# Minibinder variants against a Sulfolobaceae C2H2-type domain-containing protein

The target is a C2H2-type domain-containing protein from Sulfolobaceae.

Target sequence: MGSKMDSGISITAEKLVDITARVASKIKVEDREIEKAVGISSFNLAKKSVEKVAFWLTESRNSLLYCKLCGKGPFTKRGLYLHLIRLHRNEIKTMLEEELKNEIRAII

Starting binder: NLGLDVPGLIRYARRASPRAKRRFQRILERLLMRVAARMREADREGDERMKDQYGDDIDNIWDVLYEILILERQDAAADAANQ

Co-folded model of the target and the binder:
Amino acid sequence: MGSKMDSGISITAEKLVDITARVASKIKVEDREIEKAVGISSFNLAKKSVEKVAFWLTESRNSLLYCKLCGKGPFTKRGLYLHLIRLHRNEIKTMLEEELKNEIRAII
Amino acid sequence: NLGLDVPGLIRYARRASPRAKRRFQRILERLLMRVAARMREADREGDERMKDQYGDDIDNIWDVLYEILILERQDAAADAANQ
Repeated sequence: MGSKMDSGISITAEKLVDITARVASKIKVEDREIEKAVGISSFNLAKKSVEKVAFWLTESRNSLLYCKLCGKGPFTKRGLYLHLIRLHRNEIKTMLEEELKNEIRAII
Repeated sequence: NLGLDVPGLIRYARRASPRAKRRFQRILERLLMRVAARMREADREGDERMKDQYGDDIDNIWDVLYEILILERQDAAADAANQ
């Protein structure tokens, strides 16, 4: 259970990194994209985790975006997305793993 | 809009000495702050056309800044490997 759960969490987090970076960058993501990535049984868990991590990643100031992980900016939406994926991919994956564990604990 | 030659600026950054790269980075960061200020002015005035153009300029400046950041990471990795 623990080893298999950790592997499943790591796989799920990896699938959600791009989606999370897009949500953080205020780029439209449909619920169906999350469902397709993780399947119907994991959808609610994934969506909640994505929303929480994405909210933490960015700060909006005067119509421009800043990365809260490193403080860099100002960015457009596209600019922040590229910044997150290119420079913070592993950090986002780790944050998703932690949030997925937290959300699982919250329902058991 | 600025009409930046992003490929040319990236080629310059790749060939530049470490000192020249840092100076270039500071110039780009100052330009970024000026363009961001103009974008905010356009936003306050409801000028969506100019807001979009300044946004493109911001993205182009970041494309060059990203290359400089990547080169700095490569230089740091090479230095660490030689320790």

All structures here, and all judgments of whether binding rises, falls or holds, are computed rather than measured.

## Helix 2 and the neighbouring face of helix 3

Were the binder to take on R40I, the predicted result would be an improvement in binding. On binder helix 2, the arginine lies against target N62 and hydrogen-bonds to target Y66. Isoleucine gives up that bond but keeps N62 and reaches target L64, a nonpolar contact that probably explains the gain. This becomes the working design.

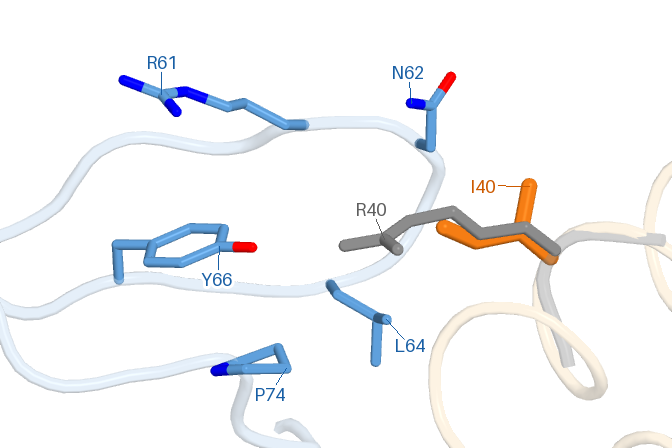
R40I, with the old side chain in gray, the new one in orange, and target R61, N62, L64, Y66 and P74 in blue. Each close-up shows one of several predicted models, with close polar atoms joined by dashes; some don't hold up in repeat predictions, and the text doesn't count them.

The D59L variant is predicted to bind far worse than the working design. D59, on binder helix 3, hydrogen-bonds to target T76 and forms a salt bridge with target R78. Leucine can do neither and rests on target G79 instead. The binder shifts, and its L32 and M33 come away from target P74. D59 stays.

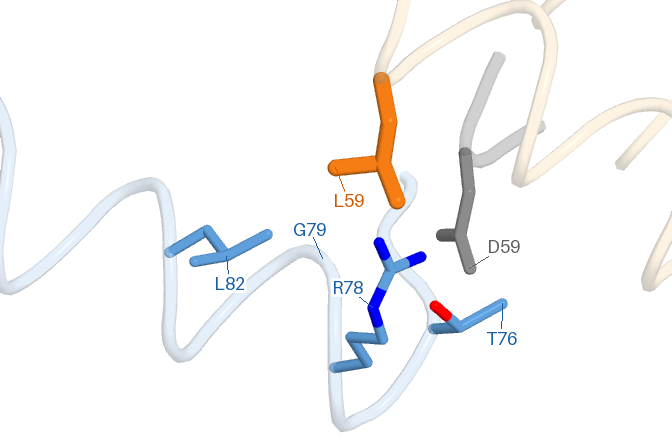
D59L beside target T76, R78, G79 and L82.

The M39Y mutation enhances predicted affinity for the target. Methionine at this helix 2 position touches target L64, whereas tyrosine covers target S63 as well, and binder I58 also settles against L64. The broad ring plausibly makes a better cover for the target's leucine than a flexible chain does. M39Y joins R40I in the working design.

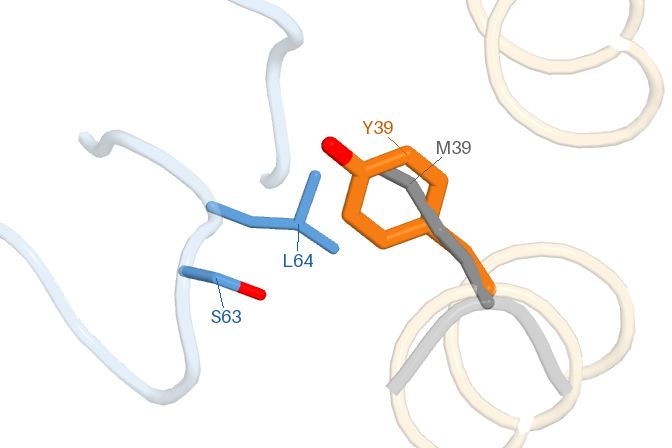
M39Y beside target S63 and L64.

Were the binder to take on L69Q, the expected result would be essentially no change in binding. Both side chains lie against target K72 from helix 3, so this contact appears not to need a fully nonpolar residue. The working design keeps L69.

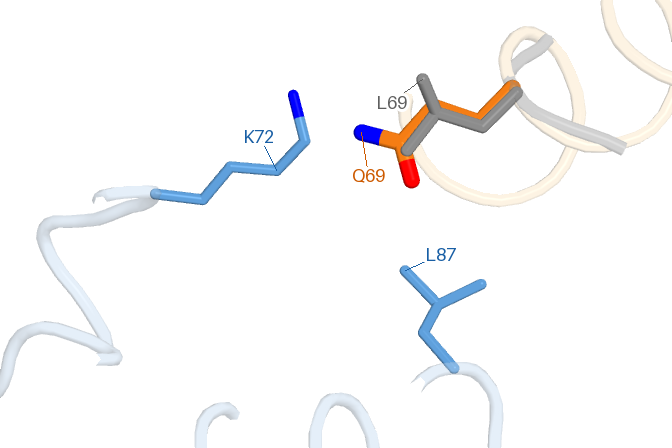
L69Q with target K72 and L87.

The D59L variant, now made with Y39 present, binds far worse in the prediction. Leucine removes the carboxylate that engages target T76 and R78, and the binder cannot be placed reliably on the target, so there are no new contacts to interpret. The mutation is dropped.

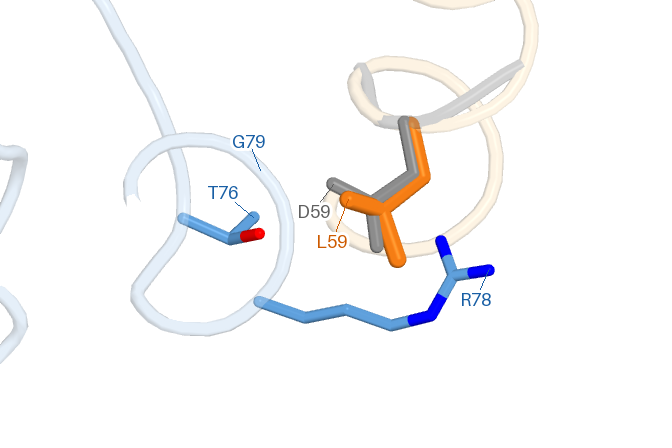
D59L laid onto the earlier design's pose, with target T76, R78 and G79.

The I40R reversion is about neutral with respect to predicted affinity. Arginine regains its hydrogen bond to target Y66 and bonds to the backbone of target R61 and N62. With Y39 next door, it also retains isoleucine's packing against target N62 and L64. The starting arginine lacked the L64 contact, which may be why isoleucine's advantage shows only there. I40 stays.

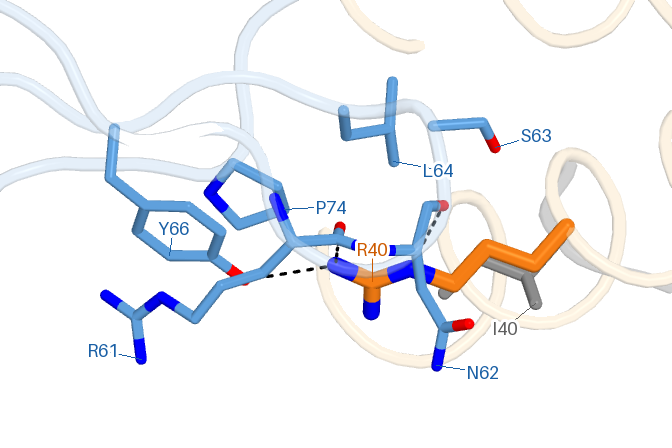
I40R among target R61, N62, S63, L64, Y66 and P74.

## Helix 3 along target T76 to L87

Were the binder to take on Y66D, the modelled result would be stronger binding. In the working design, this helix 3 tyrosine leans on target R86 and L87. Aspartate keeps those contacts, hydrogen-bonds to target H83 and forms a salt bridge with R86, so a small acid seems well matched to these polar neighbours. Binder I70 and R73 also engage target L87, while binder A36 leaves target P74. Y66D is carried forward.

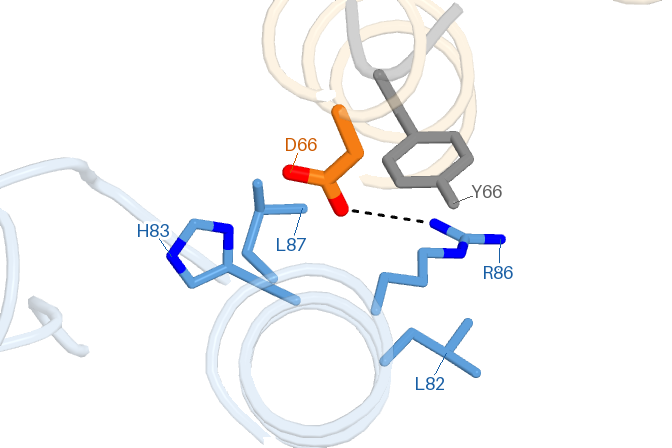
Binder Y66D with target L82, H83, R86 and L87.

The D59T variant is expected to bind far worse. The binder adopts a different pose, with T59 against target G8 and the bonds to target T76 and R78 gone. Threonine can form hydrogen bonds, but its short, branched side chain probably cannot put a polar group where aspartate does. The working design is unchanged.

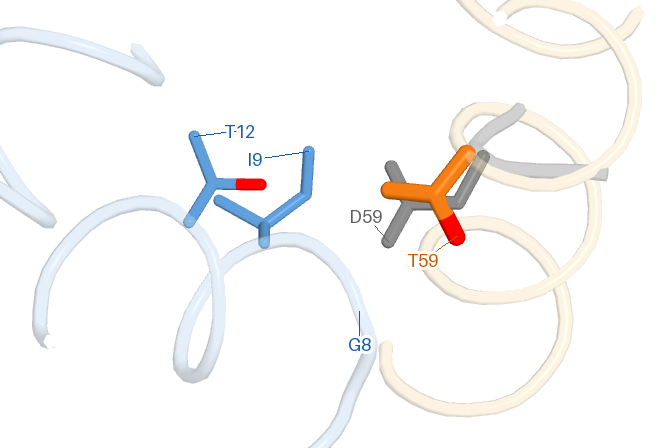
D59T, with the old binder laid onto the new pose, near target G8, I9 and T12.

The D59N mutation leaves computed affinity about the same. Asparagine has nearly the shape of aspartate and preserves the packing and hydrogen bond with target T76, but it has no charge to pair with target R78. Set beside leucine and threonine, this suggests that the T76 bond matters more than the salt bridge. D59 is retained.

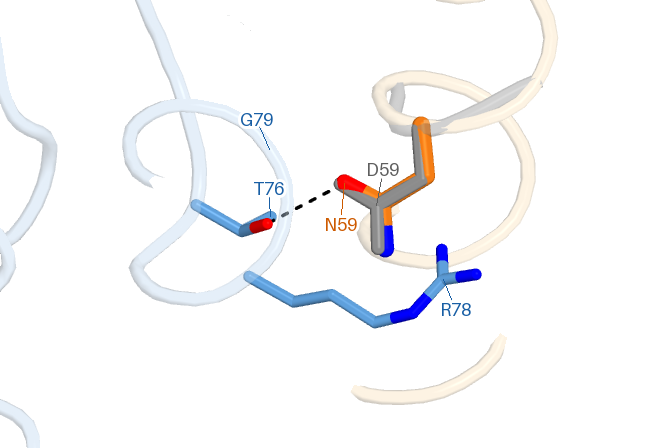
D59N beside target T76, R78 and G79.

Were the binder to take on D66W, the predicted result would be weaker binding. Like the earlier tyrosine, tryptophan rests on target R86 and L87 without aspartate's hydrogen bond to target H83 or its salt bridge. Binder A36 regains target P74, but binder L69 loses target K72, binder I70 loses L87, and binder R73 loses its bond to the L87 backbone. A bulky ring may hold this end of helix 3 away from the target. D66 stays.

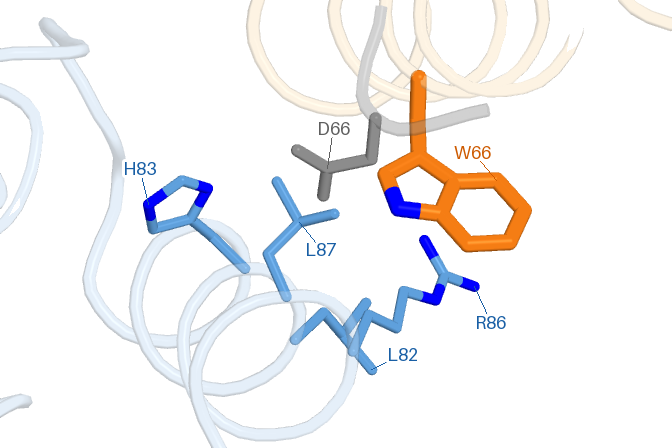
D66W with target L82, H83, R86 and L87.

## The target's L64 patch and the interface margins

The I58N variant is predicted to bind about as well as the working design. On helix 3, isoleucine sits against target L64 and T76. Asparagine exchanges this packing for a hydrogen bond to the backbone of target P74, which binder A36 now touches too. The gains and losses appear to cancel, and I58 is kept.

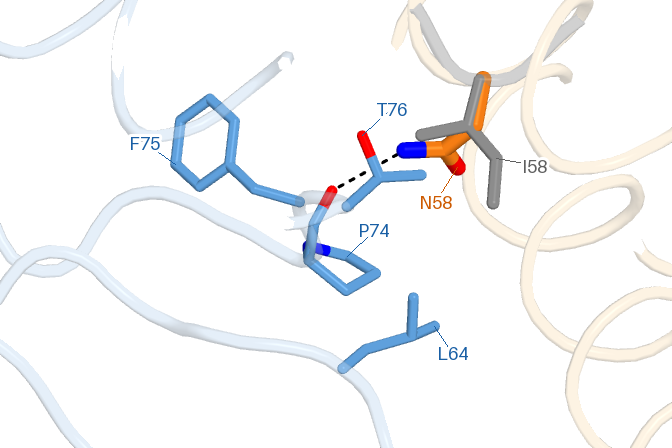
I58N among target L64, P74, F75 and T76.

The I40Q mutation is roughly neutral for modelled affinity. Glutamine still lies against target N62 and L64 and adds a hydrogen bond to the N62 backbone. As with arginine, its methylene groups seem able to stand in for isoleucine, and the polar bond brings no evident benefit. The working design keeps I40.

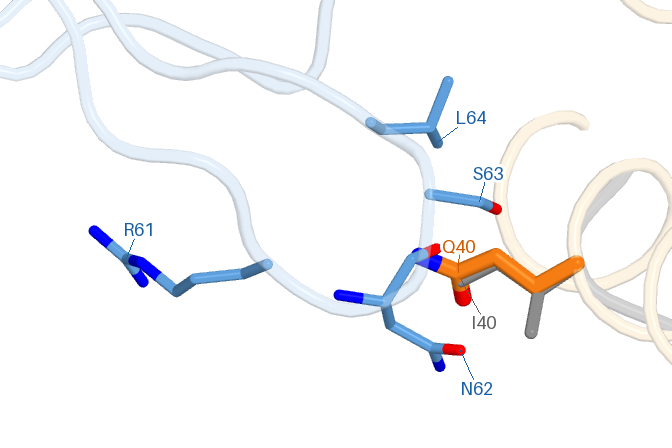
I40Q beside target R61, N62, S63 and L64.

Were the binder to take on Y54H, no real change in binding would be expected. Neither ring makes lasting contact with the target from this helix 3 position, so there is presumably little to gain or lose. Y54 stays.

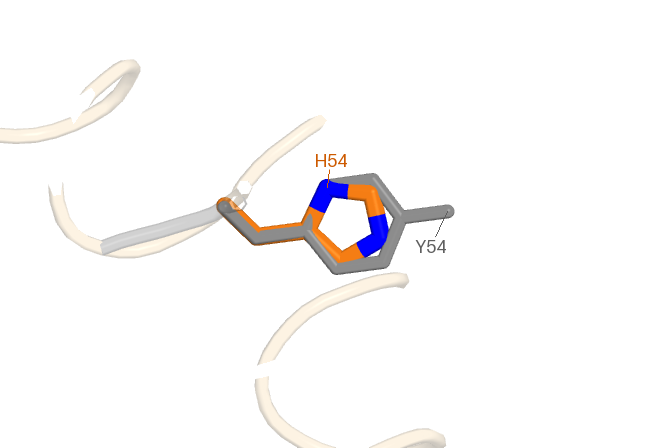
Y54H, with no target residue near enough to draw.

The D63I variant binds about the same in the prediction. D63, on helix 3, forms a salt bridge with target R86, whereas I63 hydrogen-bonds to it through the binder's backbone. Binder D66 also loses its hold on R86, but binder E67 forms a new salt bridge to it, which likely compensates. The mutation is not kept.

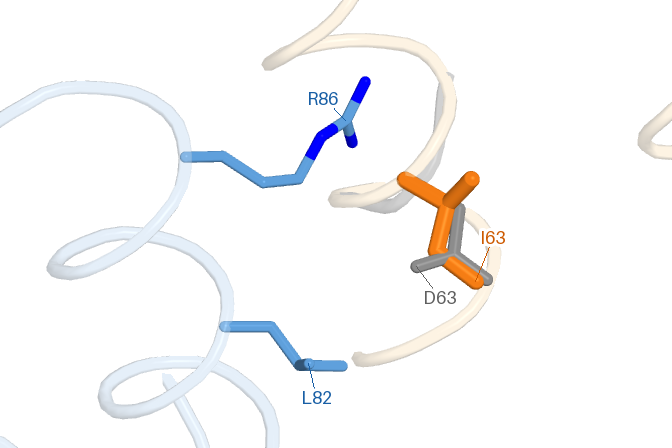
D63I with target L82 and R86.

The Y39F mutation has little effect on predicted affinity. In the working design the tyrosine rests on target L64, and phenylalanine does the same. The hydroxyl looks dispensable, which points to the ring as the source of the advantage over methionine. Y39 remains.

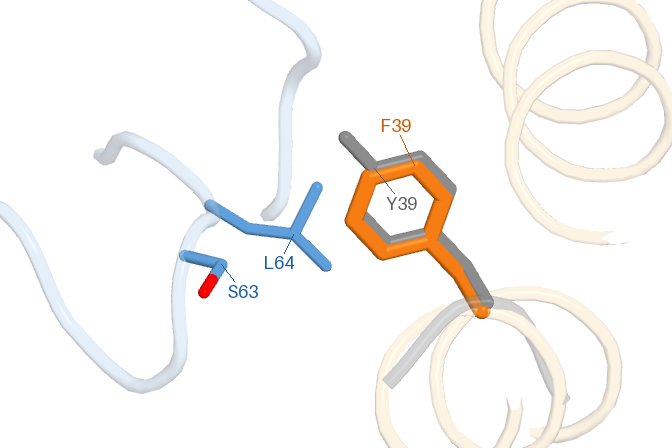
Y39F beside target S63 and L64.

Were the binder to take on I40R with D66 now in place, computed binding would stay about level. Arginine again matches isoleucine's contacts with target N62 and L64, while hydrogen-bonding to target Y66 and the backbone of target R61 and N62. This fits the idea that reaching L64 counts for more than the residue's identity. I40 is retained.

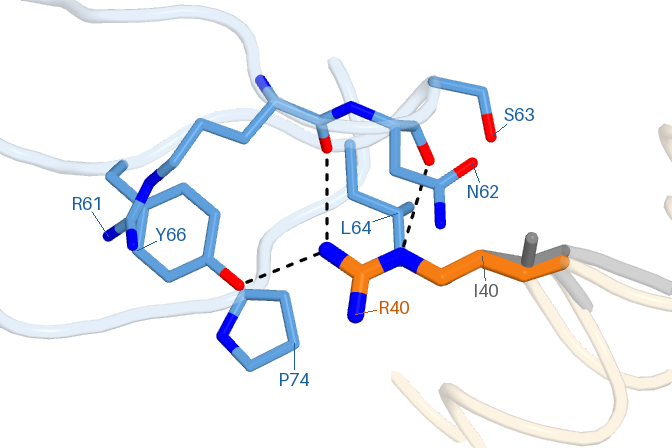
I40R with target R61, N62, S63, L64, Y66 and P74.

## Around target R86 and L87

The D66L variant is predicted to bind worse. Leucine touches target H83, R86 and L87 just as aspartate does, but it cannot hydrogen-bond to H83 or pair with R86. Binder D63 loses its salt bridge to R86 as well. Since leucine falls short along with the larger rings, missing polar bonds explain the pattern better than bulk alone. D66 stays.

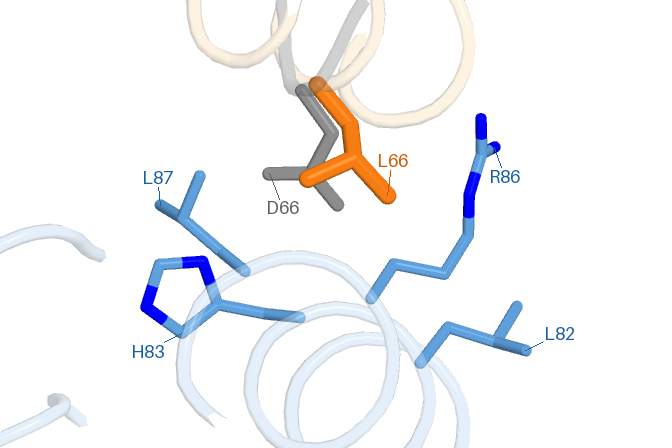
D66L beside target L82, H83, R86 and L87.

The D63T mutation is close to neutral for expected affinity. Threonine only grazes target R86, and the salt bridges from binder positions 63 and 66 disappear. As with D63I, binder E67 steps in, suggesting that R86 can be served by different acids along helix 3. The working design keeps D63.

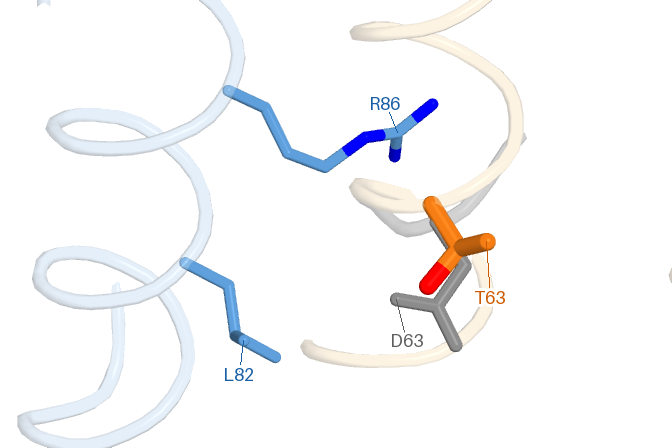
D63T beside target L82 and R86.

Were the binder to take on R73L, predicted binding would be much the same. Far along helix 3, arginine lies against target L87, hydrogen-bonds to its backbone and forms a salt bridge with target E91. Leucine makes only glancing contact with L87. The contacts do not explain why this costs so little. R73 is kept.

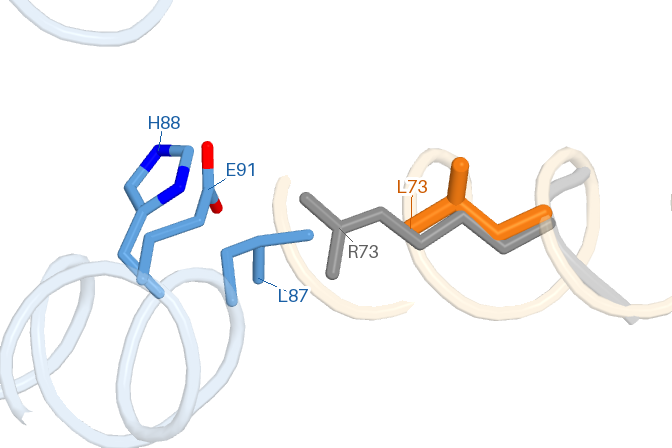
R73L with target L87, H88 and E91.

## The whole interface

The best design overall carries M39Y, R40I and Y66D, and is predicted to bind far better than the starting binder.

Final binder: NLGLDVPGLIRYARRASPRAKRRFQRILERLLMRVAARYIEADREGDERMKDQYGDDIDNIWDVLDEILILERQDAAADAANQ

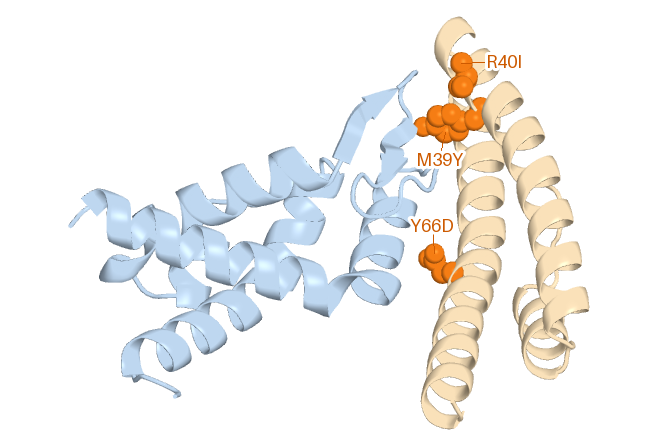
The final complex, with the target in pale blue, the binder in pale orange, and side chains that differ from the start as orange spheres.

The predictions favor, above all, an aspartate-shaped polar side chain at binder position 59 that hydrogen-bonds to target T76. Either D or N serves. At position 66 they favor aspartate, which bonds to target H83, along with an acid at 63, 66 or 67 paired with target R86.

On helix 2, they favor an aromatic ring, Y or F, at position 39 and a side chain at 40 that also reaches target L64. With Y39 present, I, Q and R are comparable there. Binder L32 and M33 rest on target P74, and binder W62 lies along the target's K72 to F75 loop, but these positions are never mutated, so their importance is untested.

Binder positions 54, 58, 63, 69 and 73 tolerate the single mutations tried. The choices to avoid are leucine or threonine at 59, which carry large predicted losses and disturb the pose, and aromatic or leucine side chains at 66, which supply packing where the target appears to prefer polar bonds.